# Reading a nanobody interface on a Next to BRCA1 central domain

The surface this nanobody covers is mostly a face of beta strands, with a short loop at one edge. Threonines and nonpolar side chains share it with a tyrosine and a pair of arginines. The target is a Next to BRCA1 central domain-containing protein from a marine sediment metagenome, possibly just one domain of it.

Target sequence: MSIENMKVTWLTDDTIRACATFRDYEEELTDPPTQLITYYDPEGLAHGTASHGTMNPGSISLGHWCNDFPIPAAGPTGDWKLSWRVTYTAGGGTFPVREIAHFKVADP

Starting nanobody: EVQLLESGGGLVQAGDSLRLSCAASGRVSSLDLMGWFRQAPGKEREFVAAIDWKRGSTYYADSVKGRFTISRDNAKNTVYLQMNSLKPEDTAIYYCAADEDVTTDGELWAEFVEYWGQGTQVTVSS

The predicted pose of the binder on its target:
Amino acid sequence: MSIENMKVTWLTDDTIRACATFRDYEEELTDPPTQLITYYDPEGLAHGTASHGTMNPGSISLGHWCNDFPIPAAGPTGDWKLSWRVTYTAGGGTFPVREIAHFKVADP
Amino acid sequence: EVQLLESGGGLVQAGDSLRLSCAASGRVSSLDLMGWFRQAPGKEREFVAAIDWKRGSTYYADSVKGRFTISRDNAKNTVYLQMNSLKPEDTAIYYCAADEDVTTDGELWAEFVEYWGQGTQVTVSS
């Protein structure tokens, strides 16, 4: 899983689009069977979650997934992060993977 | 590393109440979500309830809404499940669960839970 380049700074009340590309160990594009994504403000409070079935826009193409998150108009401003979790199957087991992306939120 | 220890299970009659406890120890400062799953004989493990540790927000499966209440004691790093108006269908092993991420999708959370307790048996006879 590779979270794609996001704009480093976003404004309150903007909608941030986070996207990820998923490849198997042979570097072929693949869709993960399950996903969870959670957005955290600078105080560590969760502000939004999305799952495999509620991501919007969701799948753009094979192995390419995006989620749009409306940043609260009230902020807070500062250093936010998202946690993107997926499972994948390899050998005889299912393995969870987590990637963290950081972004800044500022006043307009 | 986090360890979870459940207690409070037992045998009760339909209509009775029971309170489960789950004490967390170890690196508990990293936990953002705690909750409960249950597994009846011959069935898949199912979500029961969760509490967002920082916000205090609670989430329940439809089958237990209005009967079960999840709560927390921050000083003891303990989560409780108050189970009222128990039915024979509530008979299951109840597992405490904890995670470093918040999610509201209880069915999918089962695939991502980072820490499980060993379980406590609840049996409700008619």

Nothing here is measured: the structures and the effects on binding are computed, and are presumably reasonable guesses. Numbering runs sequentially along each chain, without an antibody scheme. All changes are in the binder, and each round is compared with the parent sequence, the best design up to that point.

## CDR3 across the strands

Round 1 makes R55Y+D99A+F112L. In CDR2, R55 rests on target L45 and hydrogen bonds to H47 and the A46 backbone. In CDR3, D99 forms salt bridges with target R85 and R98, while F112 lies across the target patch of T34, Q35, L36, R85, V86, T87 and P96. By the model's reckoning, this variant is a far weaker binder than the parent sequence. It cannot be placed reliably on the target, and the blame cannot be divided among the changes.

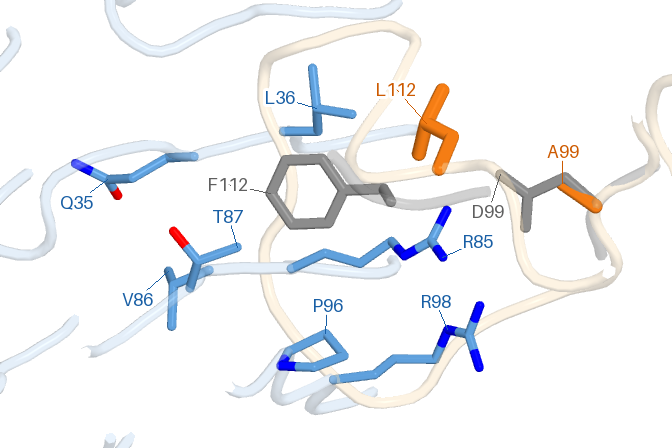
F112L and D99A, laid onto the parent's pose near target L36, R85 and R98, with old side chains gray, new ones orange and target residues blue. Throughout, dashed lines are the polar contacts of just the one model drawn; some don't hold up in repeat predictions, and the text doesn't count them.

Round 2 makes D99Q alone, replacing the aspartate that pairs with target R85 and R98. Following this change, the predicted complex is much less stable. Q99 only grazes target L36. Binder E100 takes up a salt bridge with R98, but binder E114 loses its own, and hydrogen bonds to target T34 and T49 disappear. A neutral amide probably cannot replace a carboxylate beside these arginines.

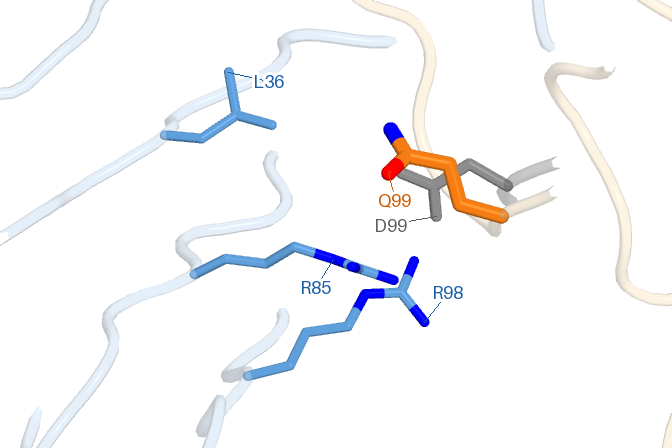
D99Q with target L36, R85 and R98.

Round 3 makes F112G, removing the ring that covers the target patch around L36 and V86. Our model suggests that this severely hinders recognition of the target, and it finds no dependable binding arrangement. Glycine leaves nothing to bury against the patch and may also loosen the loop.

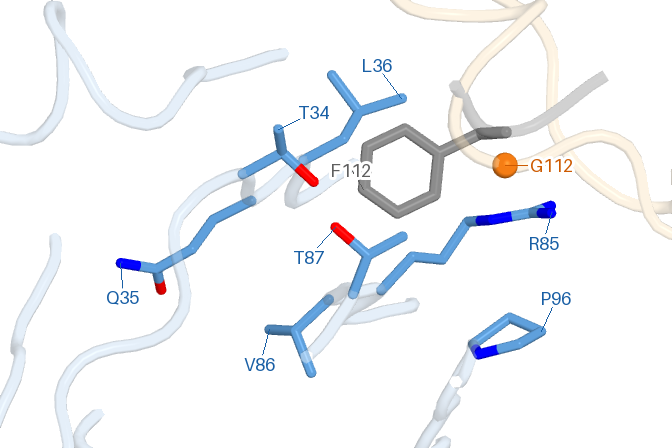
F112G with target T34, L36, R85, V86 and P96.

Round 4 makes V102R in CDR3. The valine touches target A46, and its backbone hydrogen bonds to T38 and Y40. The variant is predicted to bind far more weakly than the parent sequence, and its placement is uncertain. Arginine plausibly brings an unwelcome charge into a spot suited to nonpolar contact, on a face that already carries arginines.

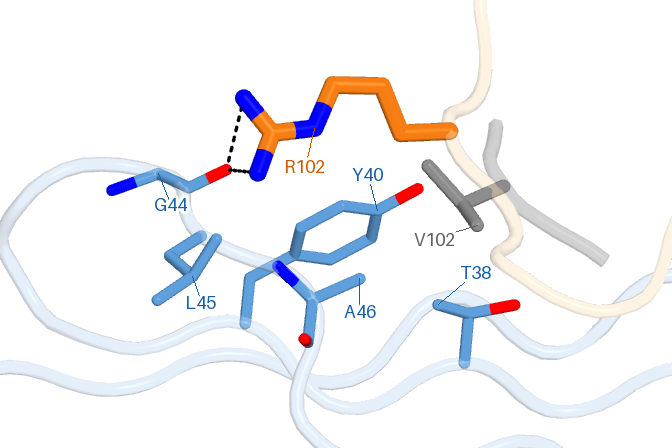
V102R with target T38, Y40 and A46.

## The rim and the CDR3 contacts within it

Round 5 makes D32Q in CDR1, where the aspartate only brushes target Y40 and G44. Following D32Q, the modelled complex is more stable. Q32 leans against Y40 and hydrogen bonds to the G44 backbone. Glutamine is one carbon longer and can donate a hydrogen bond, which probably lets it use a rim that aspartate hardly reaches. D32Q joins the parent sequence.

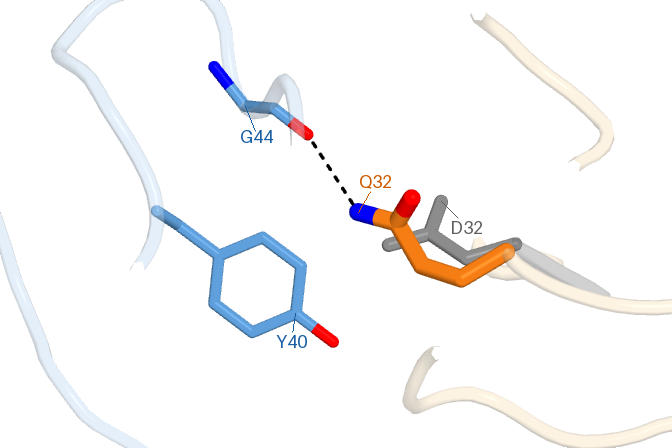
D32Q with target Y40 and G44.

Round 6 makes E114D, shortening the CDR3 acid that pairs with target R98. Our model suggests that this enhances recognition of the target. D114 makes the same salt bridge, so the contacts do not explain the gain, although a shorter side chain may give up less freedom on binding. E114D is carried forward.

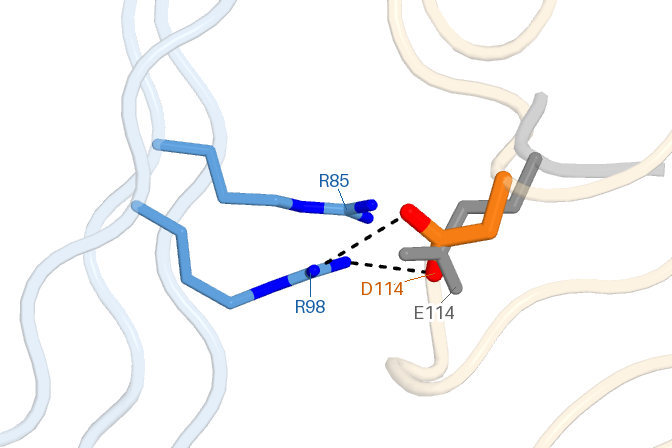
E114D with target R85 and R98.

Round 7 makes D99T+F112Y+D114M. Both aspartates pair with target R98, D99 also with R85, and F112 covers the L36 patch. By the model's reckoning, the variant is a far weaker binder than the parent sequence, with no trustworthy position on the target. The loss of negative charge is a likely contributor, which leaves open whether tyrosine alone would suit position 112.

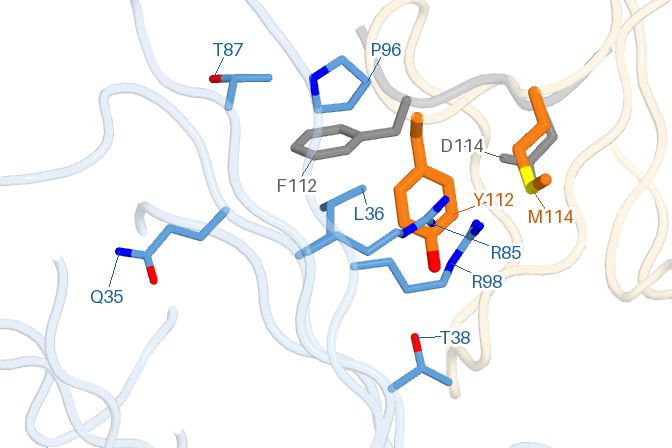
F112Y and D114M, laid onto the parent's pose near target L36, R85, T87 and R98.

Round 8 makes V102P, at the residue that touches target A46 and bonds through its backbone to T38 and Y40. The computed complex is much less stable. P102 presses against those same residues, but the hydrogen bonds are gone. Binder D114 gains a salt bridge with target R85, while contacts elsewhere with L45, H47 and T49 lapse. Proline has no backbone NH and restricts the chain's shape, so it probably spoils the way this loop meets the strand.

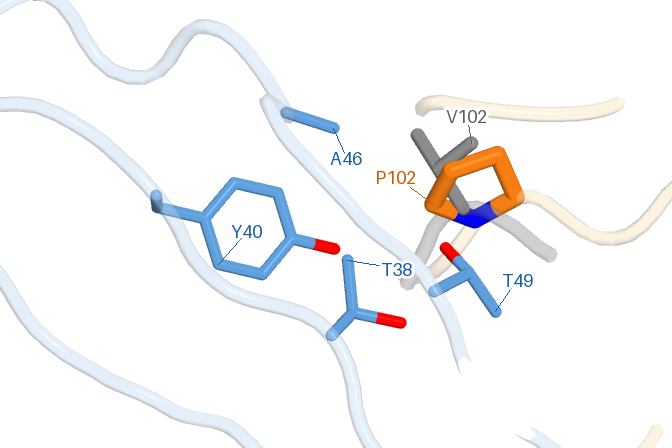
V102P with target T38, Y40, A46 and T49.

Round 9 makes G56E at a CDR2 glycine with no lasting contact with the target. Our model suggests that recognition is essentially unaffected. E56 also stays clear of the target, so its charge presumably sits in solvent. The parent keeps glycine.

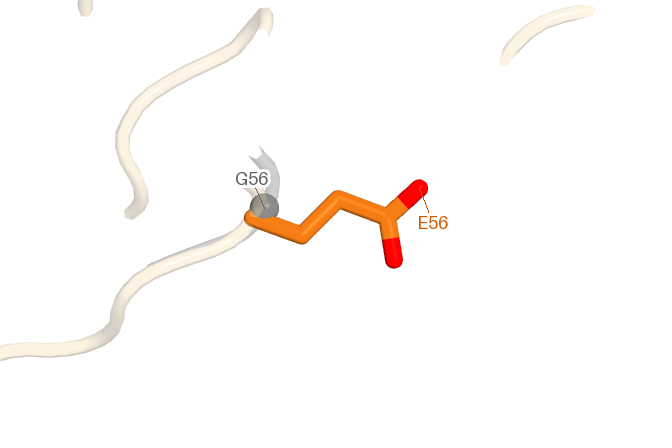
G56E, with no target residue close enough to draw.

Round 10 makes D52Y+R55Q+F112T. In CDR2, D52 skims target A46 and R55 engages L45, A46 and H47, while F112 occupies the L36 patch. The model rates this variant a far weaker binder than the parent sequence and cannot settle on how it docks. A small, polar threonine would cover the patch poorly, though the CDR2 changes may matter too.

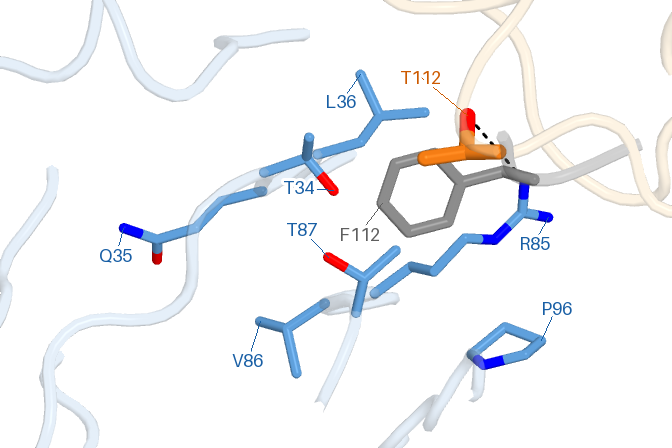
F112T with target T34, L36, R85, V86 and P96.

Round 11 makes V102F+G106W+L108A, all in CDR3. V102 meets target T38, Y40 and A46, G106 has no regular partner, and L108 rests on target T34 and L36. Following these changes, the predicted complex is more stable. F102 keeps the backbone hydrogen bonds and the A46 contact, and also reaches target T49. W106 makes no lasting contact, and A108 retains only L36. The hydrogen bonds from binder R55 to H47 and binder T104 to T49 are lost. The ring's wider nonpolar contact is a plausible benefit, but no change is tested alone. All three enter the parent sequence.

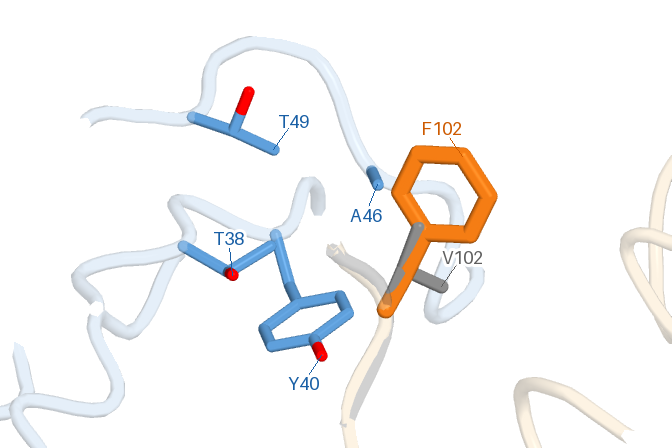
V102F with target T38, Y40, A46 and T49.

## Around the target's Y40, S83 and arginines

Round 12 makes D101L. This CDR3 aspartate hydrogen bonds to target Y40 and S83, lies against Y40 and R85, and forms salt bridges with R85 and R98. Our model suggests that the change severely hinders recognition. L101 makes only nonpolar contact with target L36 and R85. Binder D114 picks up R85, but D99 loses R98 and F102 slips from T49. Leucine has roughly aspartate's shape, so the likely problem is that it leaves the surrounding polar groups without a partner.

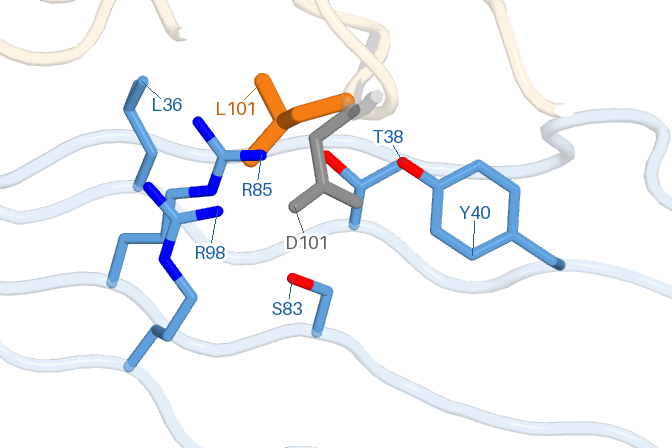
D101L with target L36, Y40, S83, R85 and R98.

Round 13 makes D101Q, putting an amide in place of the acid that links target Y40, S83, R85 and R98. By the model's reckoning, this variant is a weaker binder than the parent sequence. Q101 hydrogen bonds to target T38 and S83 and touches R85, but has no salt bridges or bond to Y40. Again binder D114 gains R85 and F102 loses T49. The setback is smaller than with leucine, which suggests that hydrogen bonding recovers part of what aspartate supplies.

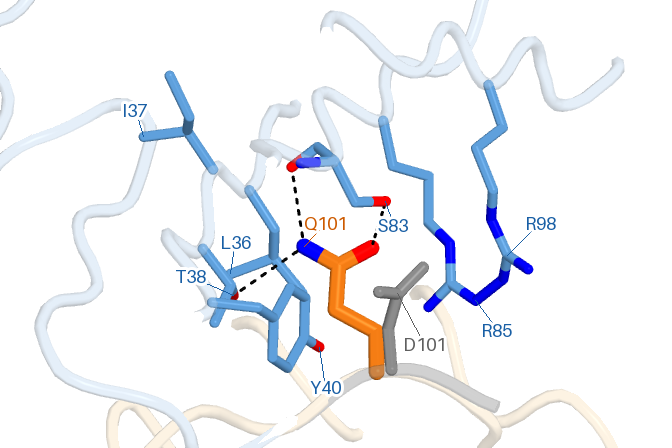
D101Q with target T38, Y40, S83, R85 and R98.

Round 14 makes V28T, at a CDR1 valine that does not consistently reach the target. The modelled complex is about equally stable. T28 finds no partner either, as might be expected for a similarly shaped side chain away from the interface. The parent keeps valine.

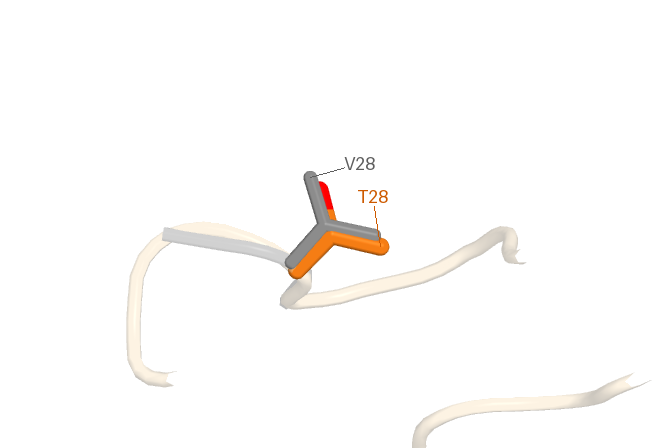
V28T, with no target residue near enough to appear.

Round 15 makes D101P+F102V+D105L. D101 bonds to target Y40, S83 and the arginines, and F102 meets T38, Y40, A46 and T49. D105, also in CDR3, touches and hydrogen bonds to target S51 in the current parent. Our model suggests that this combination severely hinders recognition, and it yields no credible docked structure. Since valine at 102 served in earlier parents, suspicion falls more on the lost aspartates and the stiffening proline.

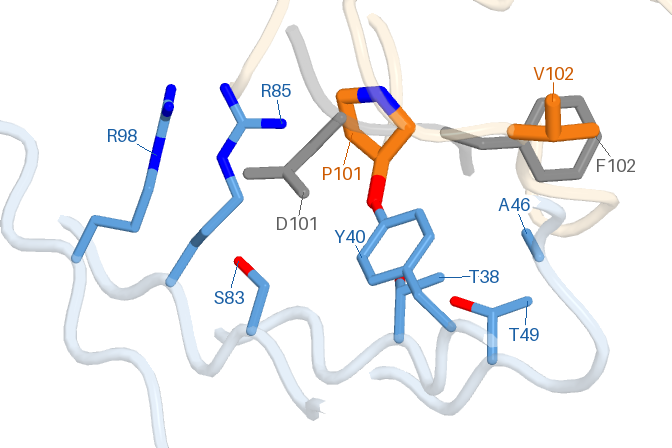
D101P and F102V with target T38, Y40, A46, S83, R85 and R98.

Round 16 makes R55L+F112S+D114S. R55 contacts target L45 and the A46 backbone, F112 covers the L36 patch while its backbone bonds to R85, and D114 pairs with R98. The variant is predicted to be a far weaker binder than the parent sequence. L55 retains only L45, S112 retains only the backbone bond, and S114 hydrogen bonds to R85 in place of the salt bridge. Binder K54, D99 and F102 also lose contacts. Uncovering the patch and removing a charge probably both contribute.

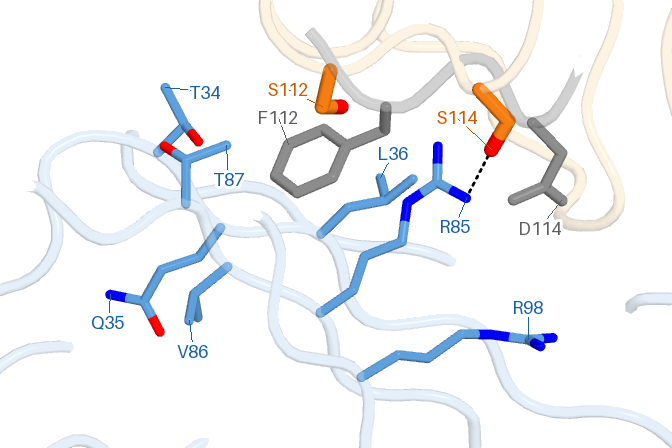
F112S and D114S with target T34, L36, R85, V86 and R98.

Round 17 makes D101E+F102V+A108L, lengthening the acid and restoring two starting residues. D101 engages target Y40, S83, R85 and R98, F102 reaches A46 and T49, and A108 touches L36. Following these changes, the computed complex is less stable. E101 keeps the hydrogen bonds and the R98 salt bridge, but loses the one with R85. V102 no longer reaches T49, although binder T104 bonds to it again, and L108 regains T34. Binder Q32 also loses its contact with Y40, and D99 its bridge to R98. Glutamate may be too long for the site, but the reversions could also explain the decline.

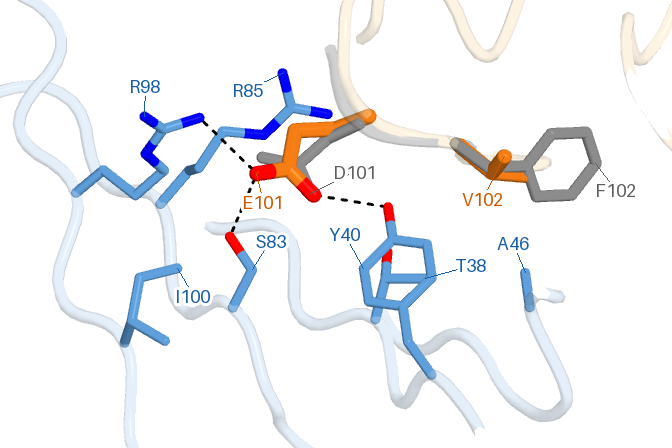
D101E and F102V with target Y40, A46, S83, R85 and R98.

## The edge loop and the L36 patch

Round 18 makes Q32Y, at the glutamine that leans on target Y40 and bonds to the G44 backbone. Our model suggests little effect on recognition. Y32 still lies against Y40 and hydrogen bonds to the A46 backbone instead, while binder F112 loses its backbone bond to R85. Either side chain seems able to offer reach and a hydrogen bond donor. The parent keeps glutamine.

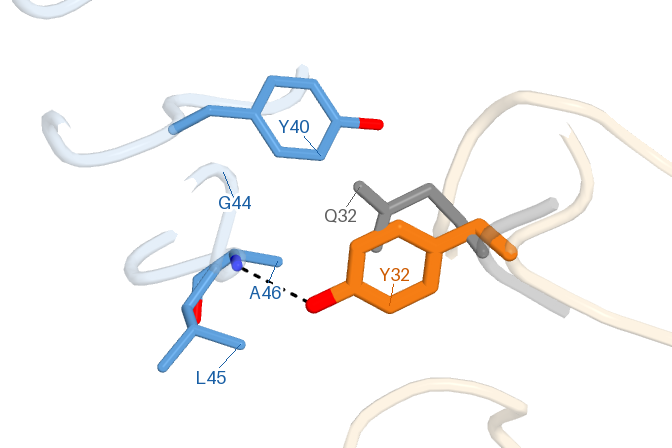
Q32Y with target Y40, G44, L45 and A46.

Round 19 makes F112M, replacing the ring that spans the target patch from T34 and L36 to T87 and P96. By the model's reckoning, this variant is about as good a binder as the parent sequence. M112 keeps the backbone bond to R85 and covers the same patch except for P96. Binder D105 gains contact with target L36, and D114 a salt bridge with R85. Set beside glycine's result, this suggests that the patch needs nonpolar bulk, which need not be aromatic. The parent keeps phenylalanine.

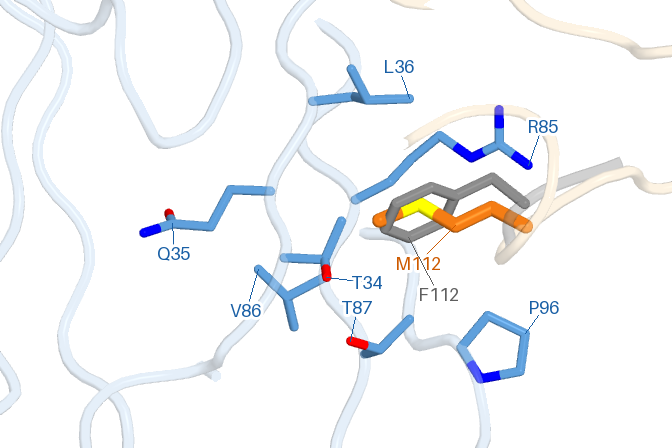
F112M with target T34, L36, R85, V86, T87 and P96.

## What this target wants from a binder

The best design overall is the one from round 11, carrying D32Q+V102F+G106W+L108A+E114D. It is predicted to bind far better than the starting nanobody, with a confidently modelled interface.

Final nanobody: EVQLLESGGGLVQAGDSLRLSCAASGRVSSLQLMGWFRQAPGKEREFVAAIDWKRGSTYYADSVKGRFTISRDNAKNTVYLQMNSLKPEDTAIYYCAADEDFTTDWEAWAEFVDYWGQGTQVTVSS

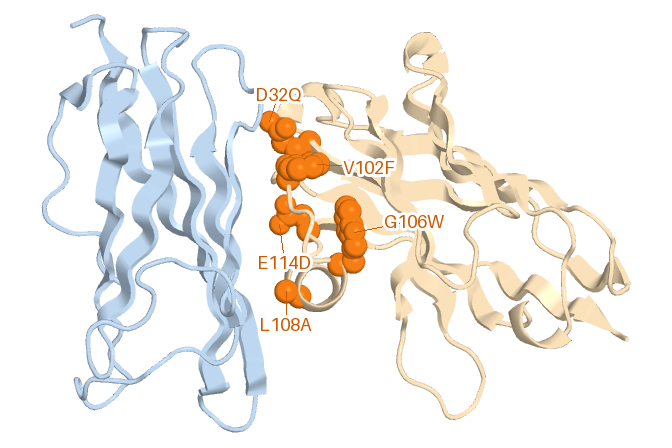
The whole final complex, with the target pale blue, the binder pale orange and side chains that differ from the start as orange spheres.

The predictions favor a CDR3 that presents acids to target R85 and R98. Aspartate is preferred at binder positions 99 and 101, with the latter also bonding to target Y40 and S83, and aspartate does better than glutamate at 114. Binder position 112 needs a large nonpolar side chain, phenylalanine or methionine, to cover the patch around target L36 and V86.

At binder position 102, the model favors a nonpolar residue whose backbone can bond to target T38 and Y40. Valine serves, and phenylalanine belongs to the best combination, alongside W106 and A108. At the rim, glutamine or tyrosine at binder position 32 reaches target Y40 and the adjoining loop. Binder K54 and R55 rest on target L45, but their importance is never isolated, while positions 28 and 56 tolerate the changes tried.

The predictions argue against neutralizing binder D99 or D101, putting a very small residue at 112, or placing arginine or proline at 102.